# A nanobody interface on a Rho-GAP domain-containing protein

The starting design is a 116-residue nanobody modelled against a largely helical surface of a Rho-GAP domain-containing protein from Euteleostomi.

Target sequence: VWWLALLPHSSKVWVQIHHQASLSGVCMFSLCLQNVFGCDLATLCSHEKTTVPSFVQKCIHAVERRGLDIDGLYRVSGNLAVIQKLRFKADHGKINQRWEDVHVITGALKLFFRELPEPLFPYSHFNKFISMRDLIESLPDPNHDTMRLLFGHLHRFAAPFTSVLFIEYGQDNRMTVQNVAIVFGPTLLRPEMESGNIAMYMVFQNQIVEFILNEYNYLFQ

Starting nanobody: EVKLVESGGGLVQPGGSLRLSCAASGSISIFRIIGWYRQTPGKQRDLVADILGEGWPNYGDSVKGRFTISRDNTKNTVYLQMNSLKPEDTAVYYCYGITLANREYWGQGTQVTVSS

The two are predicted to dock like this:
Amino acid sequence: VWWLALLPHSSKVWVQIHHQASLSGVCMFSLCLQNVFGCDLATLCSHEKTTVPSFVQKCIHAVERRGLDIDGLYRVSGNLAVIQKLRFKADHGKINQRWEDVHVITGALKLFFRELPEPLFPYSHFNKFISMRDLIESLPDPNHDTMRLLFGHLHRFAAPFTSVLFIEYGQDNRMTVQNVAIVFGPTLLRPEMESGNIAMYMVFQNQIVEFILNEYNYLFQ
Amino acid sequence: EVKLVESGGGLVQPGGSLRLSCAASGSISIFRIIGWYRQTPGKQRDLVADILGEGWPNYGDSVKGRFTISRDNTKNTVYLQMNSLKPEDTAVYYCYGITLANREYWGQGTQVTVSS
């Protein structure tokens, strides 16, 4: 059994060390190939032969089936112990789409993105002279498609209107674009400690997420 | 109101194929999720496959790799291509959808029987 008592994105996946003193550092075991959490996004998608991790797809489908009008969606925290159980099941290829507590599902999804070795917005794609549309079009396929799915999901419940139907999920779930950006800014645009771009990330995290949510249809046509 | 009508069920031998169709009486684009559940006697309905939004398919574990879901917005129809059928795939297959307004719709079901 292999577990890290996990702290945020700076934490490494732990091997149970009582019987494994000869094993080298925790970072090597993030490559154990069987794990969904803590795995490099491109590597995970390559193994699954997809452009969006199956875990992400299943979580988002489950939340969408439960309803986008649930109060505090993505803001309310699910039970951490139950989130860790879901994480364990995901690493063993078993995802229960009938999971009863939606806040556990959203919690596990946030944890998945926080544990990525490189954040969903990759460090190499920040350039202050590139428009957001050009940035998104230049992303590797796993990053692009995962963003398209995730932000499509988020904009459906946080956006104020659609041109076809009047959608008022915000009245029921009380999640605004701003609230979603507060949750997902640090989660998706984690600063690189040694990057000259760290000031841009920290100043604009929330504004970048807000812009993508508000301009989703334009950015992901 | 919107109706979902299944077709394409029937009797097929193990290893065979069937294609189910689900026609919507209105525009299929009103559905945030649309797909298929199945039910064997005495059990709860199980997710077979669905499509989220503009084309993000999801499959139940027991059918992944054998079944393919697709949608044709111009025909307002969702298809389930079922290959390499097994006796355990025998069930009533229901089309279902959840609209942008969080309204849930179910078809009446079509029987699929896999038997020699």
């Amino acid at each position: 059994v292999w577990w890290l008592a996990l702290l945020p994105h700076s934490s490494k996946v732990w091997v149970q060390i009582h019987h494994q003193a000869s094993l080298s550092g925790v970072c090597m075991f993030s490559l154990c190939l069987q794990n969904v959490f803590g795995c490099d996004l491109a590597t995970l998608c390559s193994h699954e032969k997809t452009t969006v991790p199956s875990f992400v797809q299943k979580c988002i489908h489950a939340v969408e089936r439960r309803g986008l009008d649930i109060d505090g969606l993505y803001r309310v925290s699910g039970n951490l112990a139950v989130i860790q159980k879901l994480r364990f099941k995901a690493d063993h290829g078993k995802i229960n789409q009938r999971w009863e507590d939606v806040h556990v599902i959203t919690g596990a999804l946030k944890l998945f993105f926080r544990e990525l070795p490189e954040p969903l917005f990759p460090y190499s794609h920040f350039n202050k002279f590139i428009s957001m549309r050009d940035l998104i079009e230049s992303l590797p396929d796993p990053n692009h498609d995962t963003m398209r799915l995730l932000f499509g999901h988020l904009h459906r419940f946080a956006a104020p209107f659609t041109s076809v139907l009047f959608i008022e999920y915000g009245q029921d779930n009380r999640m605004t674009v701003q609230n979603v950006a507060i949750v997902f800014g640090p989660t998706l645009l984690r600063p690189e400690m040694e990057s000259g771009n760290i000031a841009m990330y920290m100043v604009f995290q929330n504004q970048i997420v807000e812009f993508i949510l508000n301009e989703y249809n334009y950015l992901f046509q | 109101e919107v109706k979902l009508v299944e077709s394409g069920g029937g009797l097929v031998q193990p290893g065979g194929s069937l294609r189910l169709s689900c026609a919507a009486s209105g525009s299929i684009s009103i559905f945030r999720i649309i797909g298929w559940y199945r039910q064997t006697p005495g059990k709860q309905r199980d997710l077979v496959a669905d499509i989220l939004g503009e084309g993000w398919p999801n499959y139940g574990d027991s059918v992944k790799g054998r079944f393919t879901i697709s949608r044709d917005n111009t025909k307002n129809t969702v298809y389930l291509q079922m290959n390499s059928l097994k006796p355990e795939d025998t069930a009533v297959y229901y089309c279902y959808g959840i609209t942008l307004a969080n309204r849930e719709y179910w078809g009446q079901g079509t029987q699929v029987t896999v038997s020699s």

All structures and effects on binding are computed rather than measured, reflecting how a prediction model judges the interface. Numbering is sequential along each chain and follows no antibody scheme.

In the binder's CDR1, Arg32 forms a salt bridge with target Glu64, and Ile33 lies against target Glu64 and Arg65. In CDR2, Asp50 engages target His61 and Arg65, Leu52 covers target His61 and Glu64, and Trp56 rests on a patch including target Val52 and Leu149. CDR3 places Ile98 against target Arg65 and Leu100 against target Leu165. Each step modifies the baseline, the best design up to that point.

## The loops around target Glu64 and Arg65

The first step, Ile33Pro, scores far below the starting design. Isoleucine packs against target Glu64 and Arg65, whereas the proline variant cannot be placed reliably. Proline restricts the backbone and removes an amide hydrogen, which may distort the end of CDR1.

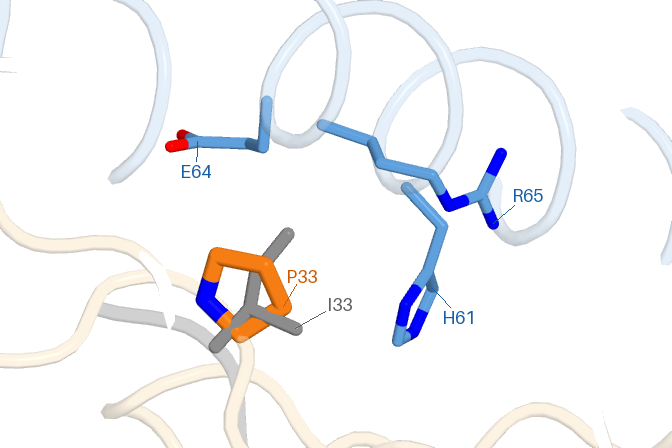
Ile33Pro near target His61, Glu64 and Arg65, with the old side chain gray, the new one orange and target residues blue. Only one of the repeated predictions is pictured each time, with dashes for its possible hydrogen bonds; some don't hold up in repeat predictions, and the text doesn't count them.

Tyr59Gln/Asn102Trp is also expected to be a much weaker binder. The backbone of binder Tyr59 hydrogen-bonds to target Lys58, and binder Asn102 grazes the target loop from Gly67 to Asp69. No dependable complex emerges after the changes, and their effects cannot be separated.

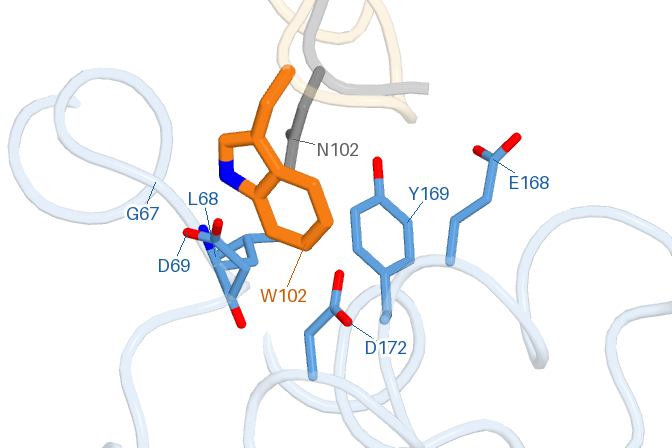
Asn102Trp beside target Gly67, Leu68, Asp69 and Tyr169.

Ile98Val scores above the starting design and becomes the baseline. Valine, one carbon smaller, only brushes target Arg65, where isoleucine packs. Meanwhile, binder Ile33 and Asp50 gain packing on target His61, and binder Glu54 pairs with target Arg156, although binder Asn58 loses its hydrogen bond to target Lys58. Less bulk may let the neighbouring loops settle closer.

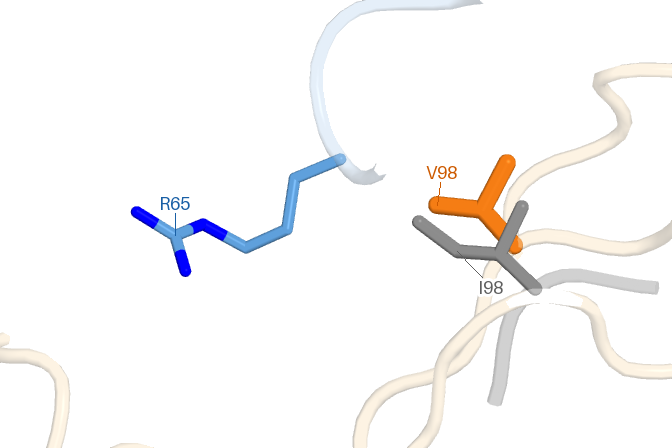
Ile98Val next to target Arg65.

With Arg32Ser/Leu52Ser, the design is greatly inferior by the score. Both original side chains contact target Glu64, with the arginine also reaching target Leu68 and Tyr169 and the leucine covering target His61. Serines are probably too short to replace them, and the binder's position becomes uncertain.

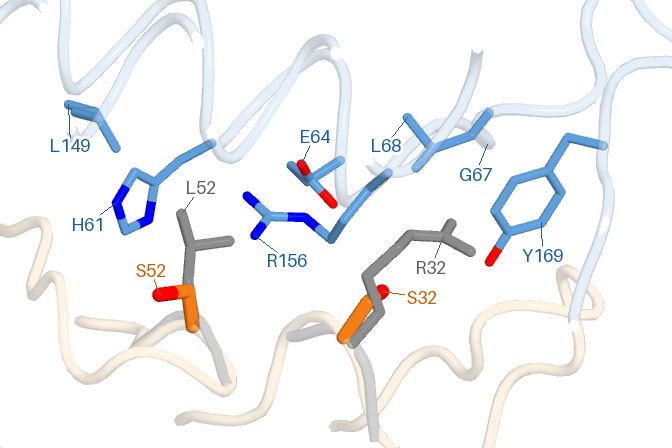
Arg32Ser/Leu52Ser laid onto the earlier pose, near target His61, Glu64, Leu68 and Tyr169.

## CDR2 and its neighbours at target His61

Ile51Arg falls far below the baseline. The isoleucine has only marginal contact with target His61, yet the variant has no convincing placement. Contacts do not explain this; the side chain may instead support CDR2 from the nanobody's core, where a charge would be poorly tolerated.

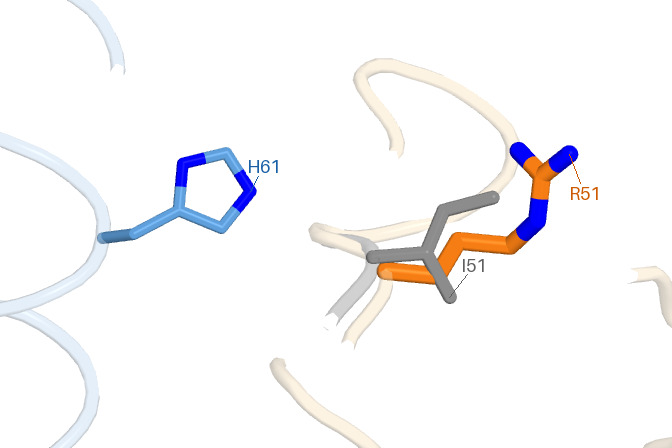
Ile51Arg with target His61.

Ile33Val scores about level with the baseline and is not retained. Valine keeps the packing on target Arg65 but gives up target His61 and Glu64. A smaller branched side chain apparently suffices at a position where proline does not.

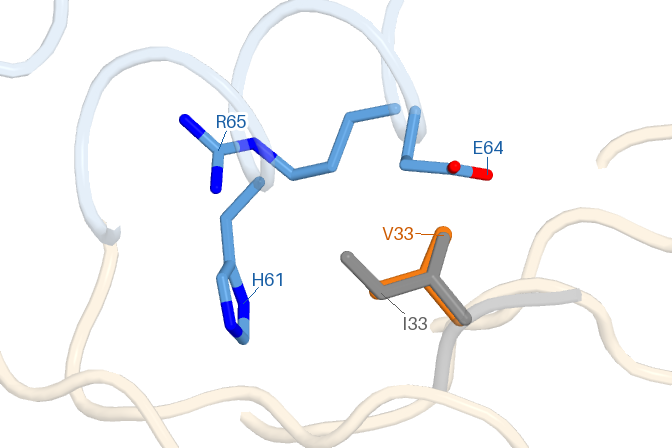
Ile33Val facing target His61, Glu64 and Arg65.

The triple change Asp50Tyr/Trp56Glu/Asn102Val is expected to be a far weaker binder. It removes a salt bridge to target Arg65, aromatic packing around target Leu149 and a side chain that hydrogen-bonds to target Asp69. Any of these losses could account for the lack of a well-defined complex.

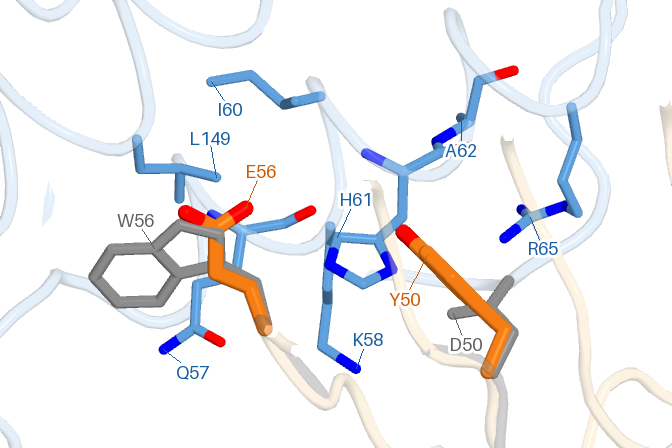
Asp50Tyr and Trp56Glu laid onto the earlier pose, near target Gln57, His61, Arg65 and Leu149.

Pro57Asn/Val98Trp is much inferior by the score. In the baseline, the proline lightly touches target Gln57 and His61, and the valine target Arg65. The variant docks differently, with tryptophan against target Arg114 and Pro186 and asparagine grazing target Arg75. The large ring may not fit the original site, though losing proline could also matter.

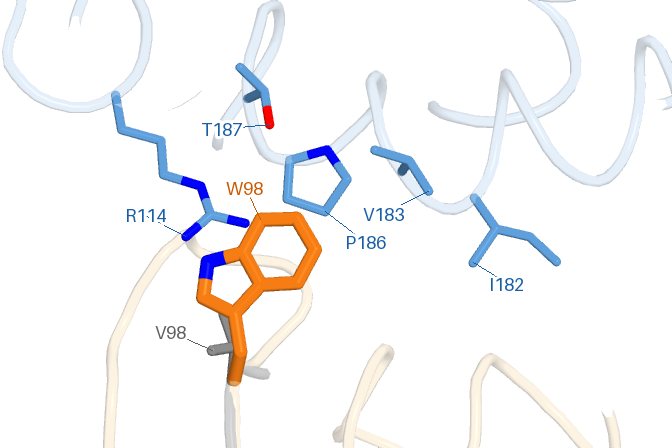
Val98Trp near target Arg114 and Pro186, with the old binder laid onto the new pose.

Ile51Leu scores far below the baseline. Isoleucine's slight contact with target His61 gives way to an unreliable pose. Since leucine preserves size and hydrophobicity yet fares poorly, as arginine does, isoleucine's particular shape may be what supports the loop.

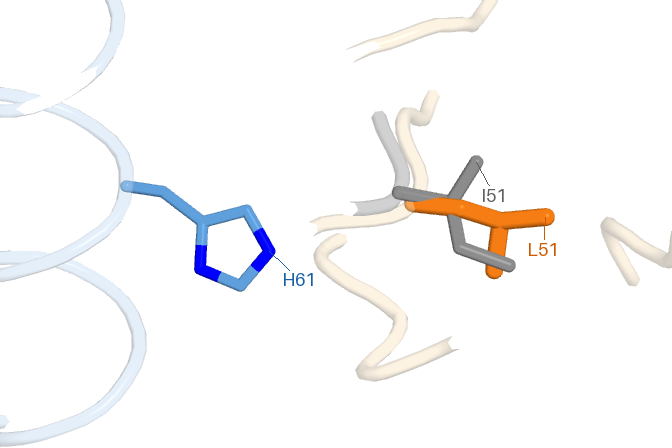
Ile51Leu with target His61.

## CDR3 and the flanks of the central helix

For Tyr59Asn/Asn102Gly, the prediction is a much weaker binder. Binder residue 59 keeps its backbone hydrogen bond to target Lys58, while residue 102 trades a hydrogen bond to target Asp69 for a backbone bond to target Tyr169. The salt bridge from binder Glu54 to target Arg156 disappears. Glycine may loosen CDR3, but neither change is tested alone.

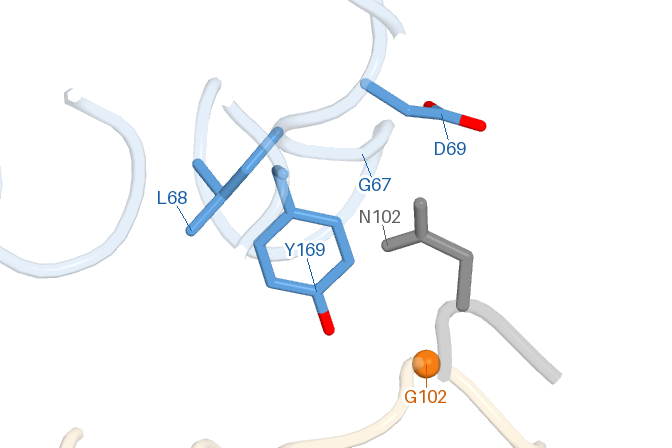
Asn102Gly beside target Gly67, Leu68, Asp69 and Tyr169.

Tyr59Trp/Tyr96Thr/Ala101His is superior by the score, and all three changes carry forward. Tryptophan preserves the backbone bond to target Lys58. Threonine hydrogen-bonds to and packs against target Arg65, which tyrosine scarcely contacts, and histidine meets target Ile167, where alanine has no steady partner. Binder Tyr37, Leu100 and Asn102 also gain packing. Together these gains seem to outweigh the salt bridges lost by binder Asp50 and Glu54.

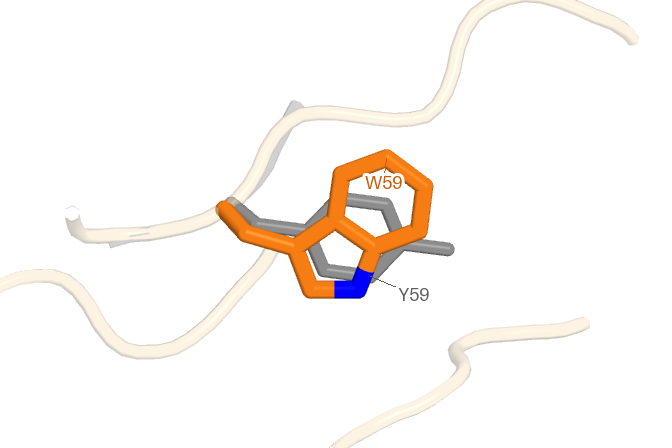
Tyr59Trp, with no target residue close enough to draw.

Against this new baseline, Val98Ile/Glu104Lys scores lower. Either side chain at binder position 98 packs against target Arg65, but the glutamate's salt bridge to that arginine is lost, and lysine finds no stable partner. Both the charge reversal and the restored bulk may contribute.

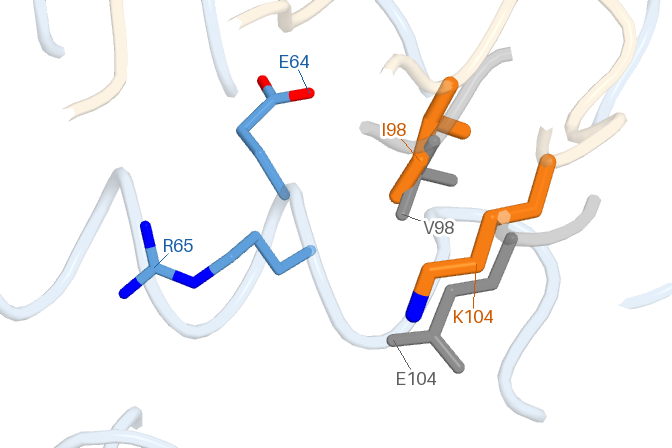
Val98Ile/Glu104Lys near target Glu64 and Arg65.

Ile33Asn/Pro57Gln/Glu104Trp is far inferior by the score. It replaces a hydrophobic contact on target His61 and Glu64, a proline that may stiffen CDR2, and an acidic partner of target Arg65. The model no longer settles on a pose, and no single change can be blamed.

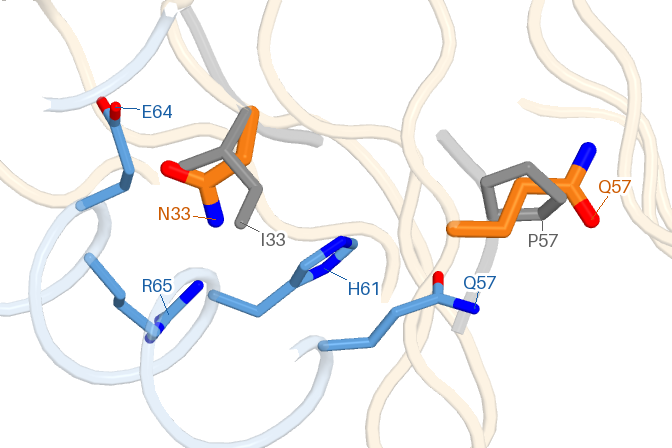
Ile33Asn and Pro57Gln laid onto the earlier pose, near target Gln57, His61, Glu64 and Arg65.

Leu52Ala is expected to bind much more weakly than the baseline. Leucine lies across target His61 and Glu64, and with only a methyl group left, the binder has no secure placement. This agrees with the earlier serine-containing variant and suggests that the position needs hydrophobic bulk.

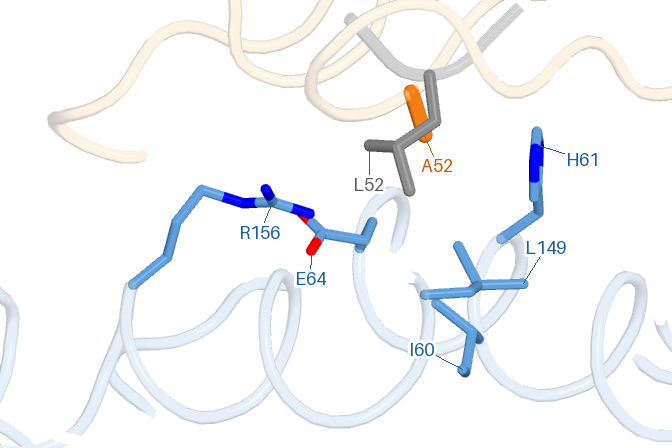
Leu52Ala among target Ile60, His61, Glu64, Leu149 and Arg156.

Val98Leu also scores far below the baseline. Leucine still rests against target Arg65, but binder Ile33, Asn58 and Leu100 lose packing on target His61, Lys58 and Ile167, respectively. As with isoleucine and tryptophan, a side chain larger than valine may disturb the fit of the surrounding loops.

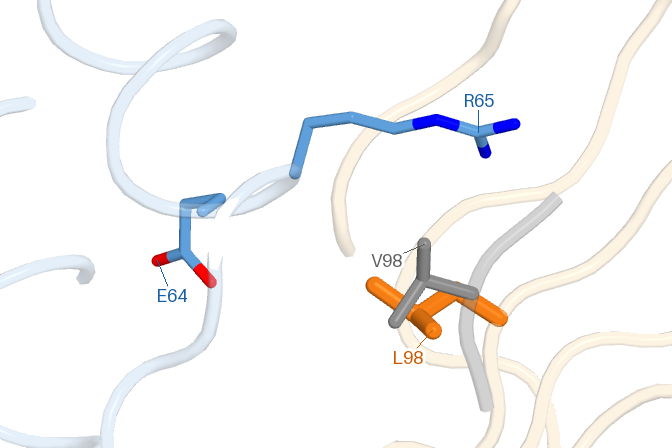
Val98Leu next to target Glu64 and Arg65.

## The CDR2 edge at target Gln57 and Arg148

Glu54Asp/Asn58Phe is expected to be a stronger binder and becomes the baseline. Aspartate forms a salt bridge with target Arg148, whereas glutamate by now has no consistent contact. Phenylalanine covers target Gln57 and His61 in place of asparagine's contacts with target Lys58 and His61. Binder Asp50 regains its salt bridge and binder Trp56 hydrogen-bonds to target Gln57, though binder Ile33 and Tyr37 lose packing. Charge pairing and a broader aromatic surface may both help.

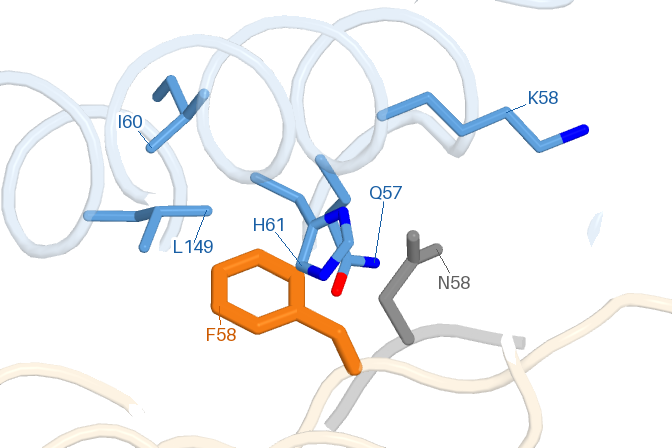
Asn58Phe near target Gln57, Lys58 and His61.

At the same positions, Asp54Ser/Phe58Val is inferior by the score. Serine forfeits the salt bridge and merely skims target Leu149 and Arg156, while valine keeps target His61 but loses Gln57. Binder Asn102 also loses its hold on the target loop from Gly67 to Asp69. The result suggests that the acid, the ring or both are useful.

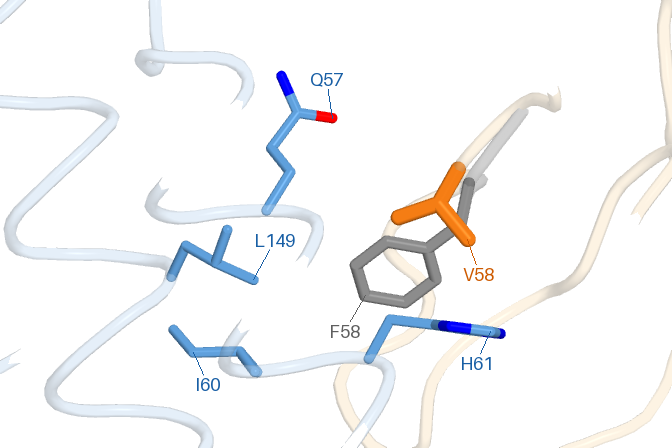
Phe58Val near target Gln57, Ile60, His61 and Leu149.

Trp59Tyr leaves the score essentially unchanged, so tryptophan stays. Neither residue holds a steady target contact in this background. This hints that the earlier triple change owes more to its two CDR3 positions.

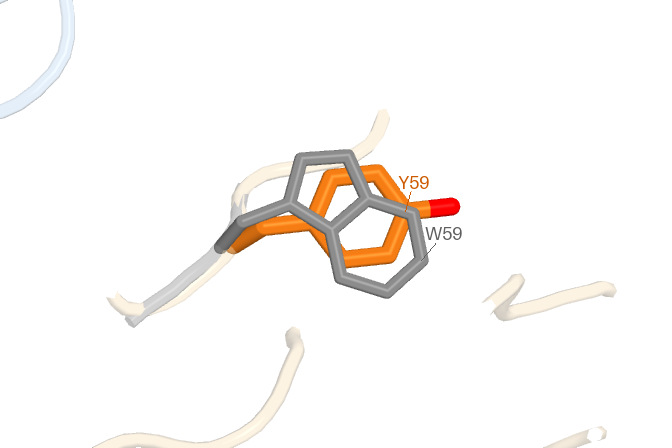
Trp59Tyr, with no target residue near enough to show.

## The interface as a whole

The best design carries Glu54Asp/Asn58Phe/Tyr59Trp/Tyr96Thr/Ile98Val/Ala101His. It scores far above the start, and its interface is predicted with confidence.

Final nanobody: EVKLVESGGGLVQPGGSLRLSCAASGSISIFRIIGWYRQTPGKQRDLVADILGDGWPFWGDSVKGRFTISRDNTKNTVYLQMNSLKPEDTAVYYCTGVTLHNREYWGQGTQVTVSS

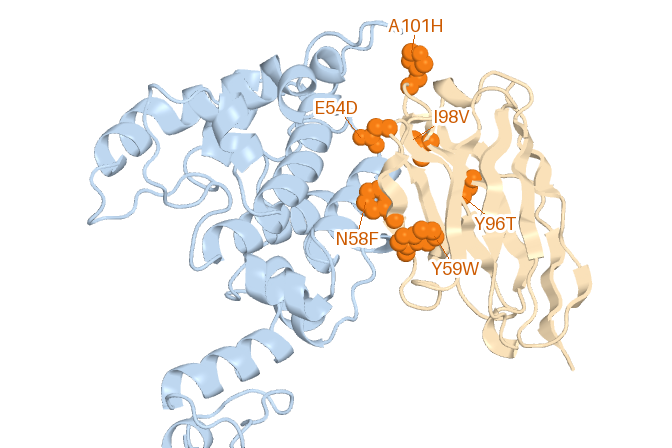
The final complex, with the target pale blue, the binder pale orange and side chains that differ from the start as orange spheres.

The predictions favor a binder that surrounds target His61, Glu64 and Arg65. On the binder, this means a long basic side chain at 32, leucine-sized hydrophobic bulk at 52, and acids at 50 and 104 to pair with target Arg65. Beside that arginine, compact valine is preferred at binder position 98, with a small hydrogen-bonding residue at 96.

At the edges, the favored binder has an acid at 54 for target Arg148, aromatic rings at 56 and 58 near target Gln57, Leu100 and His101 against target Ile167, and polar Asn102 along the target loop at Asp69. Apart from positions 52 and 98, these preferences rest on modelled contacts or combined changes and are less certain. Binder position 59 accepts tyrosine or tryptophan, and 33 accepts isoleucine or valine.

The predictions argue against giving the binder proline at 33, replacing its Ile51, shortening its Leu52 or enlarging its Val98. More tentatively, they disfavor removing the acids that face the target's arginines.